Engineer: A tyrosine sits on a strand of our target, guanylate kinase from Actinomycetota, beside a helix rich in charged residues.

The target sequence: MNTNDSSLVIVVSGPGGVGKSTIVEKLVQRDERLWLSRSWTTREQRPGEASDAYKFVSRREFEDNIAANGFLEWTDFLGNLYGTPTPRPPAGKDTVLEIEVDGAQQVKRLNASALLLFVLPPSRQEQKARLRGRGDADQKVEKRLRKAEEEEPVGKAIADYVIINDDLESTLEEMSRIIAYERKQRTSS

The starting binder, a 64-residue minibinder: QEEESPLEFFVSFAKKNKELLTPKLFRVGQKLYRKDAKKDPKNEEKYLELRFELVKLYKEKEKQ

Computed backbone of the complex, before any changes:
Amino acid sequence: MNTNDSSLVIVVSGPGGVGKSTIVEKLVQRDERLWLSRSWTTREQRPGEASDAYKFVSRREFEDNIAANGFLEWTDFLGNLYGTPTPRPPAGKDTVLEIEVDGAQQVKRLNASALLLFVLPPSRQEQKARLRGRGDADQKVEKRLRKAEEEEPVGKAIADYVIINDDLESTLEEMSRIIAYERKQRTSS
Amino acid sequence: QEEESPLEFFVSFAKKNKELLTPKLFRVGQKLYRKDAKKDPKNEEKYLELRFELVKLYKEKEKQ
């Protein structure tokens, strides 16, 4: 029996400075069956921001989706709404979610079969250097590092795989093998 | 008779010595997985099962 019930939900999560966005972008480029589900926001797109960094929507459209139970989670932050949509992949696609640990925890609670790949930096020192290289103020970097220390135990506890991103190409190859394996398990189980 | 792969040996060691599975040694196990899987793709499912076992051991060590 072939059904869309075998559609895989893949969560890529990890602390700031681990390279999640680059990993997700390249995974989707390499695997035509992967579909990136973008978070929604009512915030206006900023100058220089990629048009697909979020699904930028009106408040009305966002609130209609709340009423339709279309979000796994959502929040109001400084007058703008942000939400993780319930996955609705095109036919034959698997869903990729790029989300922070708190959101990943909620997704795993709601869908225990979601494949959670938790990505770690090679060291705290390399993580710090990466965050500073992005041009963030030292105060912001320190806050993100403290948040990372709080998040890592939670992320490790909920993850199906813990992967250290010490080499981007090797990380992508490993993740591709994991995804292919998990697809197989869900169709033949 | 083929010799046990480096990853197989490492996971067996880690099962017997969970307290020694530091983040540094977990990273060594990850590198062994990547090396063995690349070298011997016919057995990739075996190596992924060992990789999953390594994660499980690492998570158990974190609780202690």

Analyst: That is Tyr161, and the binder's second and third helices lie across the site. Residues numbered above 100 here are the target's; the rest are the binder's. Nothing is measured: every structure and outcome is a computed prediction.

Engineer: The first candidate changes glutamine 30 to histidine and lysine 59 to proline. Gln30 hydrogen-bonds to the Ile164 backbone, Lys59 to those of Ala157 and Ala159. Gain or loss?

Analyst: Seemingly a large loss, with no reliable predicted placement. Proline may disrupt the third helix, and histidine may miss the backbone, but their effects are inseparable.

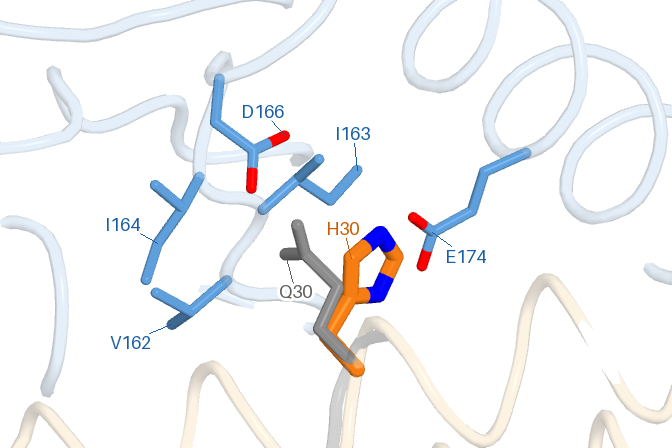
Glutamine 30 to histidine, overlaid on the parent's pose near Ile164, with the old side chain gray, the new orange and target residues blue. The close-ups each come from a single predicted structure, whose polar contacts are dashed; the discussion ignores those that don't recur across predictions.

Engineer: Consider arginine 34 to methionine and glutamate 62 to glutamine. Arg34 pairs with Asp166 and Glu174, Glu62 with Lys156. Does binding rise, fall or hold?

Analyst: It rises in the prediction, making this the parent sequence, the best so far. Met34 rests against Glu173 and Glu174, and Gln62 still touches Lys156. New salt bridges, Lys38 to Glu173 and Glu44 to Arg177, may offset those surrendered.

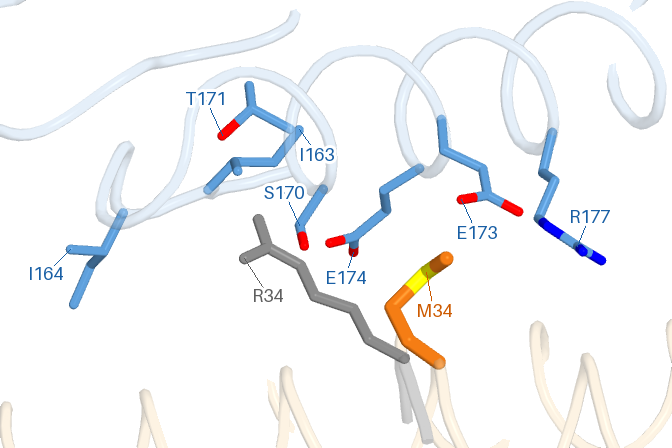
Arginine 34 to methionine, near Glu173 and Glu174.

Engineer: Next, arginine 27 to tyrosine and leucine 48 to methionine. Arg27 touches Ile164 and pairs with Asp166; Leu48 meets Ile178 and Tyr181. Better or worse than the parent sequence?

Analyst: Predicted better, so both carry forward. Tyr27 covers Ile164 and hydrogen-bonds to Asp166, while Met48 also reaches Arg177. Either may improve the nonpolar fit.

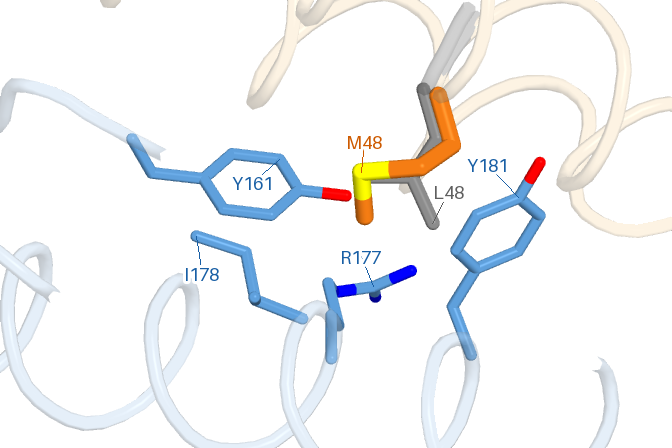
Leucine 48 to methionine, among Arg177, Ile178 and Tyr181.

Engineer: Rate glutamate 45 to tyrosine, methionine 48 to alanine, valine 55 to isoleucine and lysine 59 to leucine. Glu45 grazes Tyr181 and Lys184, Met48 lies against Ile178 and its neighbours, Val55 meets Tyr161, and Lys59 bonds to the Ala159 backbone.

Analyst: They hurt badly in the model, which finds no dependable pose. Alanine probably leaves a hollow, and leucine's side chain cannot hydrogen-bond, but no mutation is isolated.

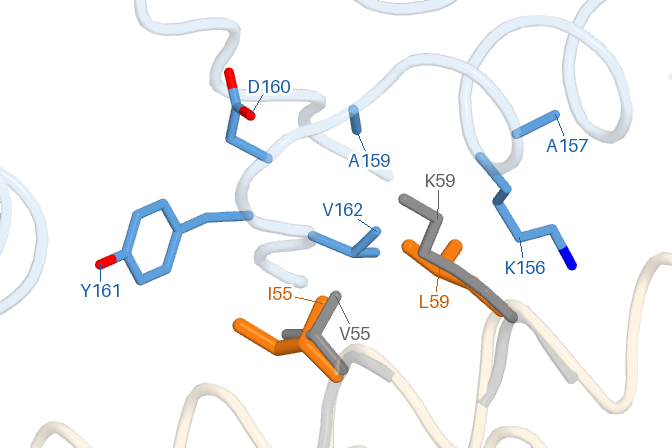
Lysine 59 to leucine and valine 55 to isoleucine, overlaid on the parent's pose near Ala159 and Tyr161.

Engineer: Suppose we change tyrosine 27 to alanine and glutamate 44 to threonine. They contact Ile164 and Asp166, and Arg177, respectively. What happens?

Analyst: Predicted binding decreases sharply. Ala27 only brushes Ile164, and Thr44 makes no lasting contact. Both look too short to replace the ring and the salt bridge.

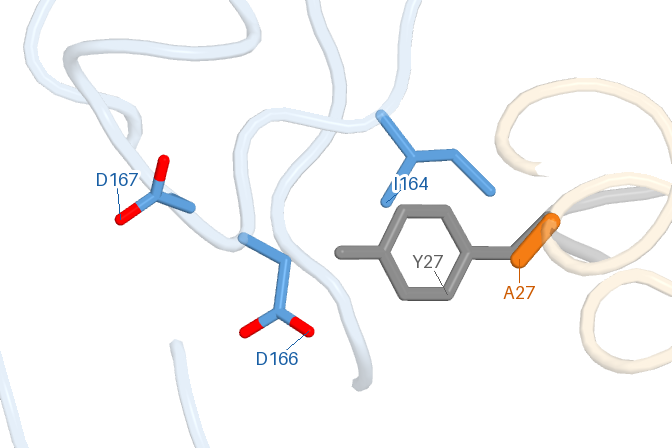
Tyrosine 27 to alanine, near Ile164 and Asp166.

Engineer: Take proline 23 to leucine and phenylalanine 52 to histidine. Pro23 skims Ile164, and Phe52 leans on Tyr161. Might binding weaken, or strengthen?

Analyst: It is expected to strengthen, giving a new parent sequence. Leu23 settles against Ile164, and His52 adds a hydrogen bond to Tyr161. A polar ring plausibly suits tyrosine by engaging its hydroxyl too, though leucine may share the credit.

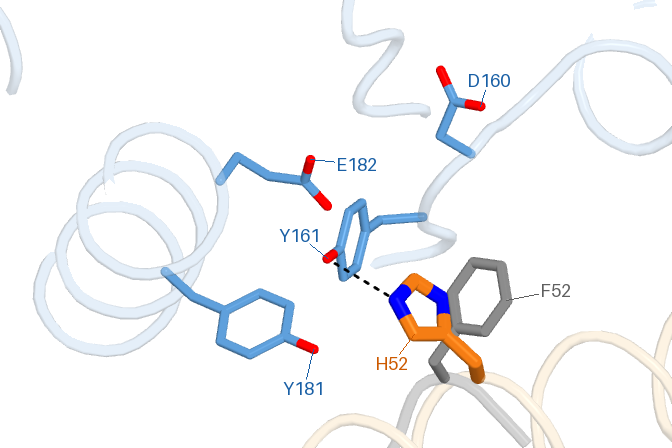
Phenylalanine 52 to histidine, near Tyr161 and Tyr181.

Engineer: Are lysine 38 to glutamine and methionine 48 to phenylalanine a gain or a loss? Lys38 pairs with Glu173; Met48 nestles among Tyr161, Ile178 and Tyr181.

Analyst: A large predicted loss. Gln38 keeps only a hydrogen bond to Glu173. Phe48 has methionine's neighbours, yet His52 loses its bond to Tyr161, perhaps because the rigid ring crowds them.

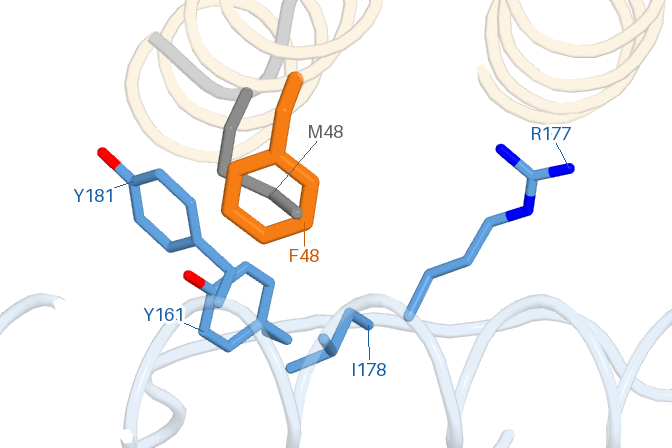
Methionine 48 to phenylalanine, among Tyr161, Ile178 and Tyr181.

Engineer: Consider tyrosine 27 to arginine, tyrosines 33 and 58 to phenylalanine, and glutamine 62 to leucine. Tyr27 touches Ile164 and Asp166, Tyr33 meets Glu174, Tyr58 meets Lys156, and Gln62 hydrogen-bonds to that lysine. Which way does binding move?

Analyst: Downward, in the prediction. Arg27 regains its salt bridge to Asp166, and both phenylalanines keep their contacts. Leu62 touches Lys156 without bonding, and Gln30 loses a hydrogen bond to Glu174. Those losses may matter, but the contacts offer no clear explanation.

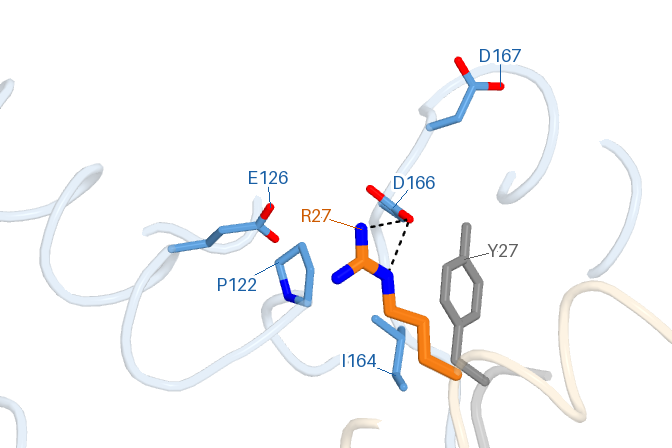
Tyrosine 27 to arginine, near Pro122, Ile164 and Asp166.

Engineer: Now alanine 37 to valine and arginine 51 to tyrosine. Ala37 grazes Arg177; Arg51 bonds to the Val162 backbone and pairs with Glu174. Better or worse?

Analyst: Far worse in the model, with no trustworthy placement. I suspect position 51, since tyrosine lacks the charge and flexible reach that link strand to helix.

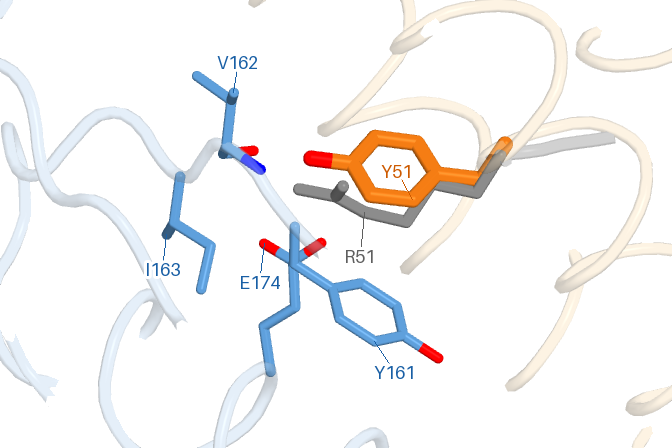
Arginine 51 to tyrosine, overlaid on the parent's pose near Val162 and Glu174.

Engineer: Rate methionine 34 to arginine, alanine 37 to valine, glutamate 49 to aspartate and valine 55 to asparagine. Met34 touches Glu173, Glu174 and Arg177. Ala37 only brushes Arg177, Glu49 Tyr181, and Val55 Asp160 and Val162.

Analyst: They are predicted to help, and this becomes the parent sequence. Arg34 recovers its salt bridges and its bonds to Thr171 and the Ile164 backbone. Val37 meets Arg177, Asp49 hydrogen-bonds to Tyr181, and Asn55 to the Asp160 and Val162 backbone. Satisfying the exposed strand edge probably contributes. Valine is evidently tolerated here, strengthening my suspicion of Tyr51.

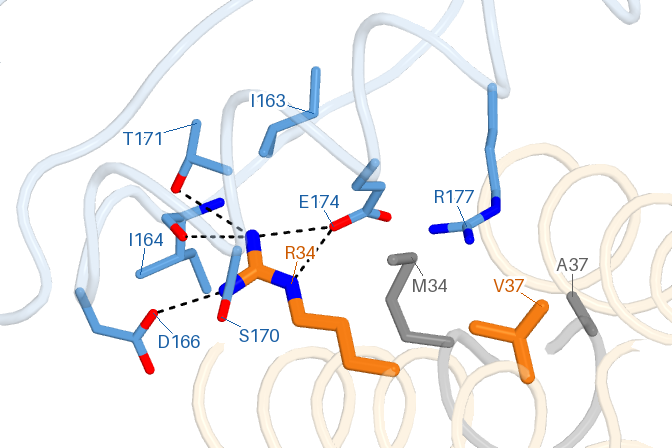
Methionine 34 to arginine and alanine 37 to valine, near Asp166, Glu174 and Arg177.

Engineer: What happens with leucine 23 to alanine and glutamate 44 to serine? Leu23 now rests on Leu120, and Glu44 pairs with Arg177.

Analyst: Predicted binding stays about level, so the parent sequence stands. Ala23 just grazes Lys156, and Ser44 Arg177, while Tyr58 gains a hydrogen bond to Lys156. Both positions seem dispensable here, suggesting that Ala27 drove the earlier loss alongside Thr44.

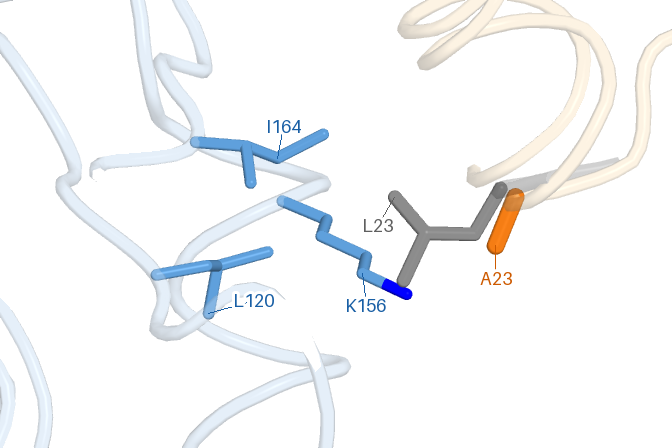
Leucine 23 to alanine, near Leu120 and Lys156.

Engineer: Take tyrosine 27 to glutamate and glutamine 30 to glutamate. Tyr27 spans Pro122, Ile164 and Asp166; Gln30 bonds to the Ile164 backbone. Might binding weaken, or strengthen?

Analyst: Much poorer binding is expected, and no convincing pose emerges. Asp166 and Glu174 probably repel the added negative charge, and glutamate lacks glutamine's hydrogen-bond donor.

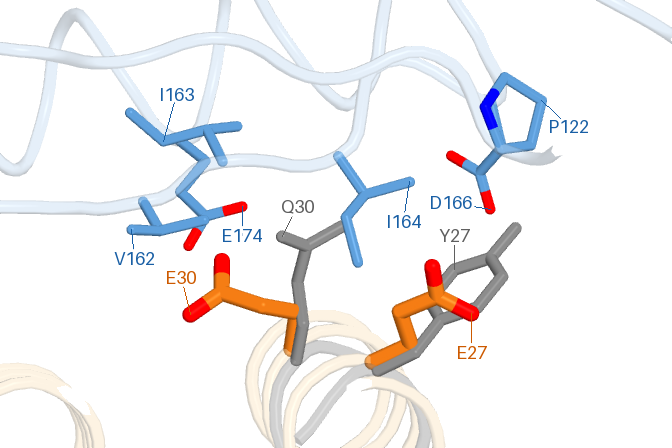
Tyrosine 27 and glutamine 30 to glutamate, overlaid on the parent's pose near Ile164, Asp166 and Glu174.

Engineer: Then glutamate 44 to tyrosine, methionine 48 to leucine, arginine 51 to leucine and glutamine 62 to proline. Glu44 pairs with Arg177, Met48 reaches from Tyr161 to Tyr181, Arg51 links Val162 and Glu174, and Gln62 touches Lys156. Gain or loss?

Analyst: A heavy predicted loss. Tyr44 and Leu51 touch Arg177 and Glu174 without salt bridges, Leu48 misses Tyr161, and Pro62 loses steady contact. His52's bond to Tyr161 also goes. Removing Arg51 again looks costly, though it is not isolated.

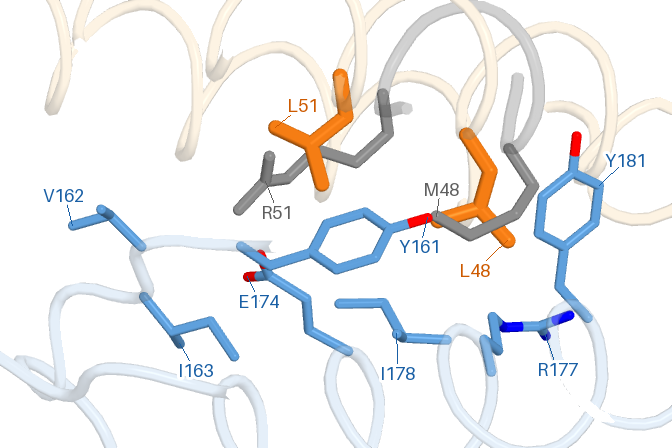
Methionine 48 and arginine 51 to leucine, near Tyr161, Val162, Glu174 and Ile178.

Engineer: Consider glutamine 30 to methionine and arginine 34 to asparagine. Both original residues bond to the Ile164 backbone, and Arg34 pairs with Asp166 and Glu174. Is binding raised, lowered or preserved?

Analyst: Greatly lowered, by prediction. Met30 merely skims Glu174, and Asn34 bonds to Arg177 instead. An earlier candidate fares well without Arg34 while keeping Gln30, so losing the glutamine, or both together, is the likelier cause.

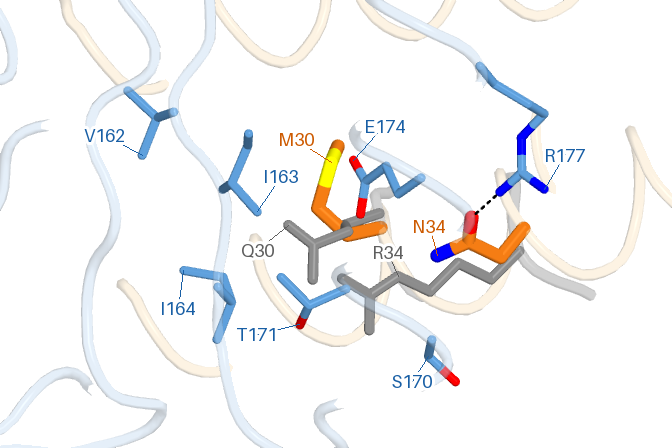
Arginine 34 to asparagine and glutamine 30 to methionine, near Ile164, Glu174 and Arg177.

Engineer: What of lysine 59 to phenylalanine and glutamine 62 to tryptophan? Lys59 touches Ile158 and bonds to the Ala159 backbone; Gln62 meets Lys156. Better or worse?

Analyst: Predicted far worse. Phe59 spreads from Ala159 to Val162 but forms no hydrogen bond, and Trp62 hardly reaches Lys156. Aromatic bulk seems a poor substitute for polar side chains here.

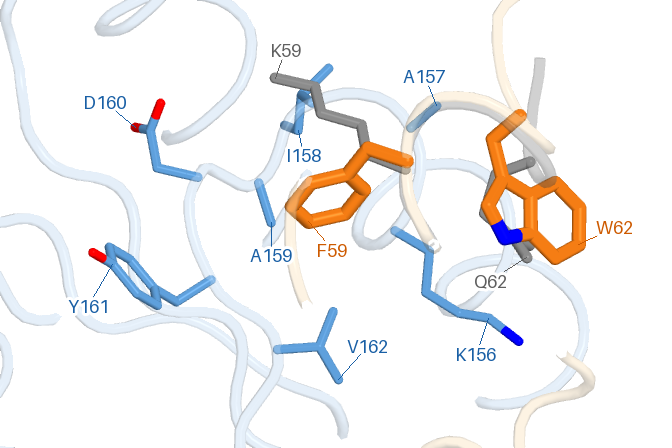
Lysine 59 to phenylalanine and glutamine 62 to tryptophan, near Lys156, Ala159 and Tyr161.

Engineer: Which design is best overall?

Analyst: The candidate that introduces Asn55. Its modelled interface is confident, and it is predicted to bind far better than the start.

Its sequence: QEEESPLEFFVSFAKKNKELLTLKLFYVGQKLYRKDVKKDPKNEEKYMDLRHELNKLYKEKQKQ

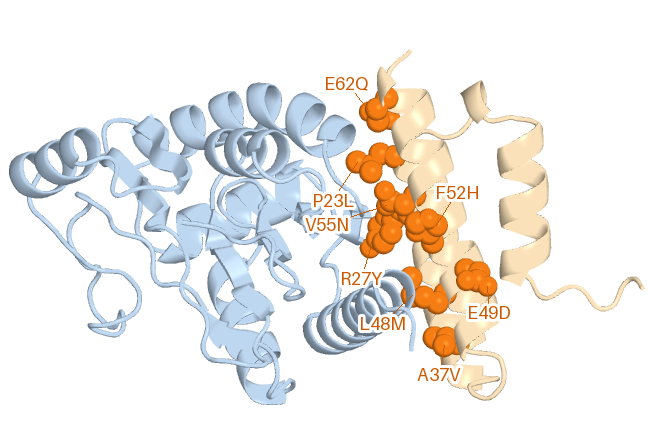
The final complex, with the target pale blue, the binder pale orange and side chains that differ from the start as orange spheres.

Engineer: So what does this target want?

Analyst: The predictions favor polar side chains that hydrogen-bond to the target's backbone from Ala159 to Ile164: Gln30, Arg34, Arg51, Asn55 and Lys59. The arginines also complement the acidic patch at Asp166 and Glu174, although methionine can serve at 34. They favor tyrosine at 27 over Ile164, flexible methionine at 48 between the target's tyrosines, and histidine at 52 beside Tyr161. Positions 23 and 44 look more forgiving.

They disfavor acids at 27 and 30, alanine at 27, alanine or phenylalanine at 48, proline in the third helix, and replacing Gln30, Arg51 or Lys59. Because mutations always come in groups, each single-position preference remains an inference.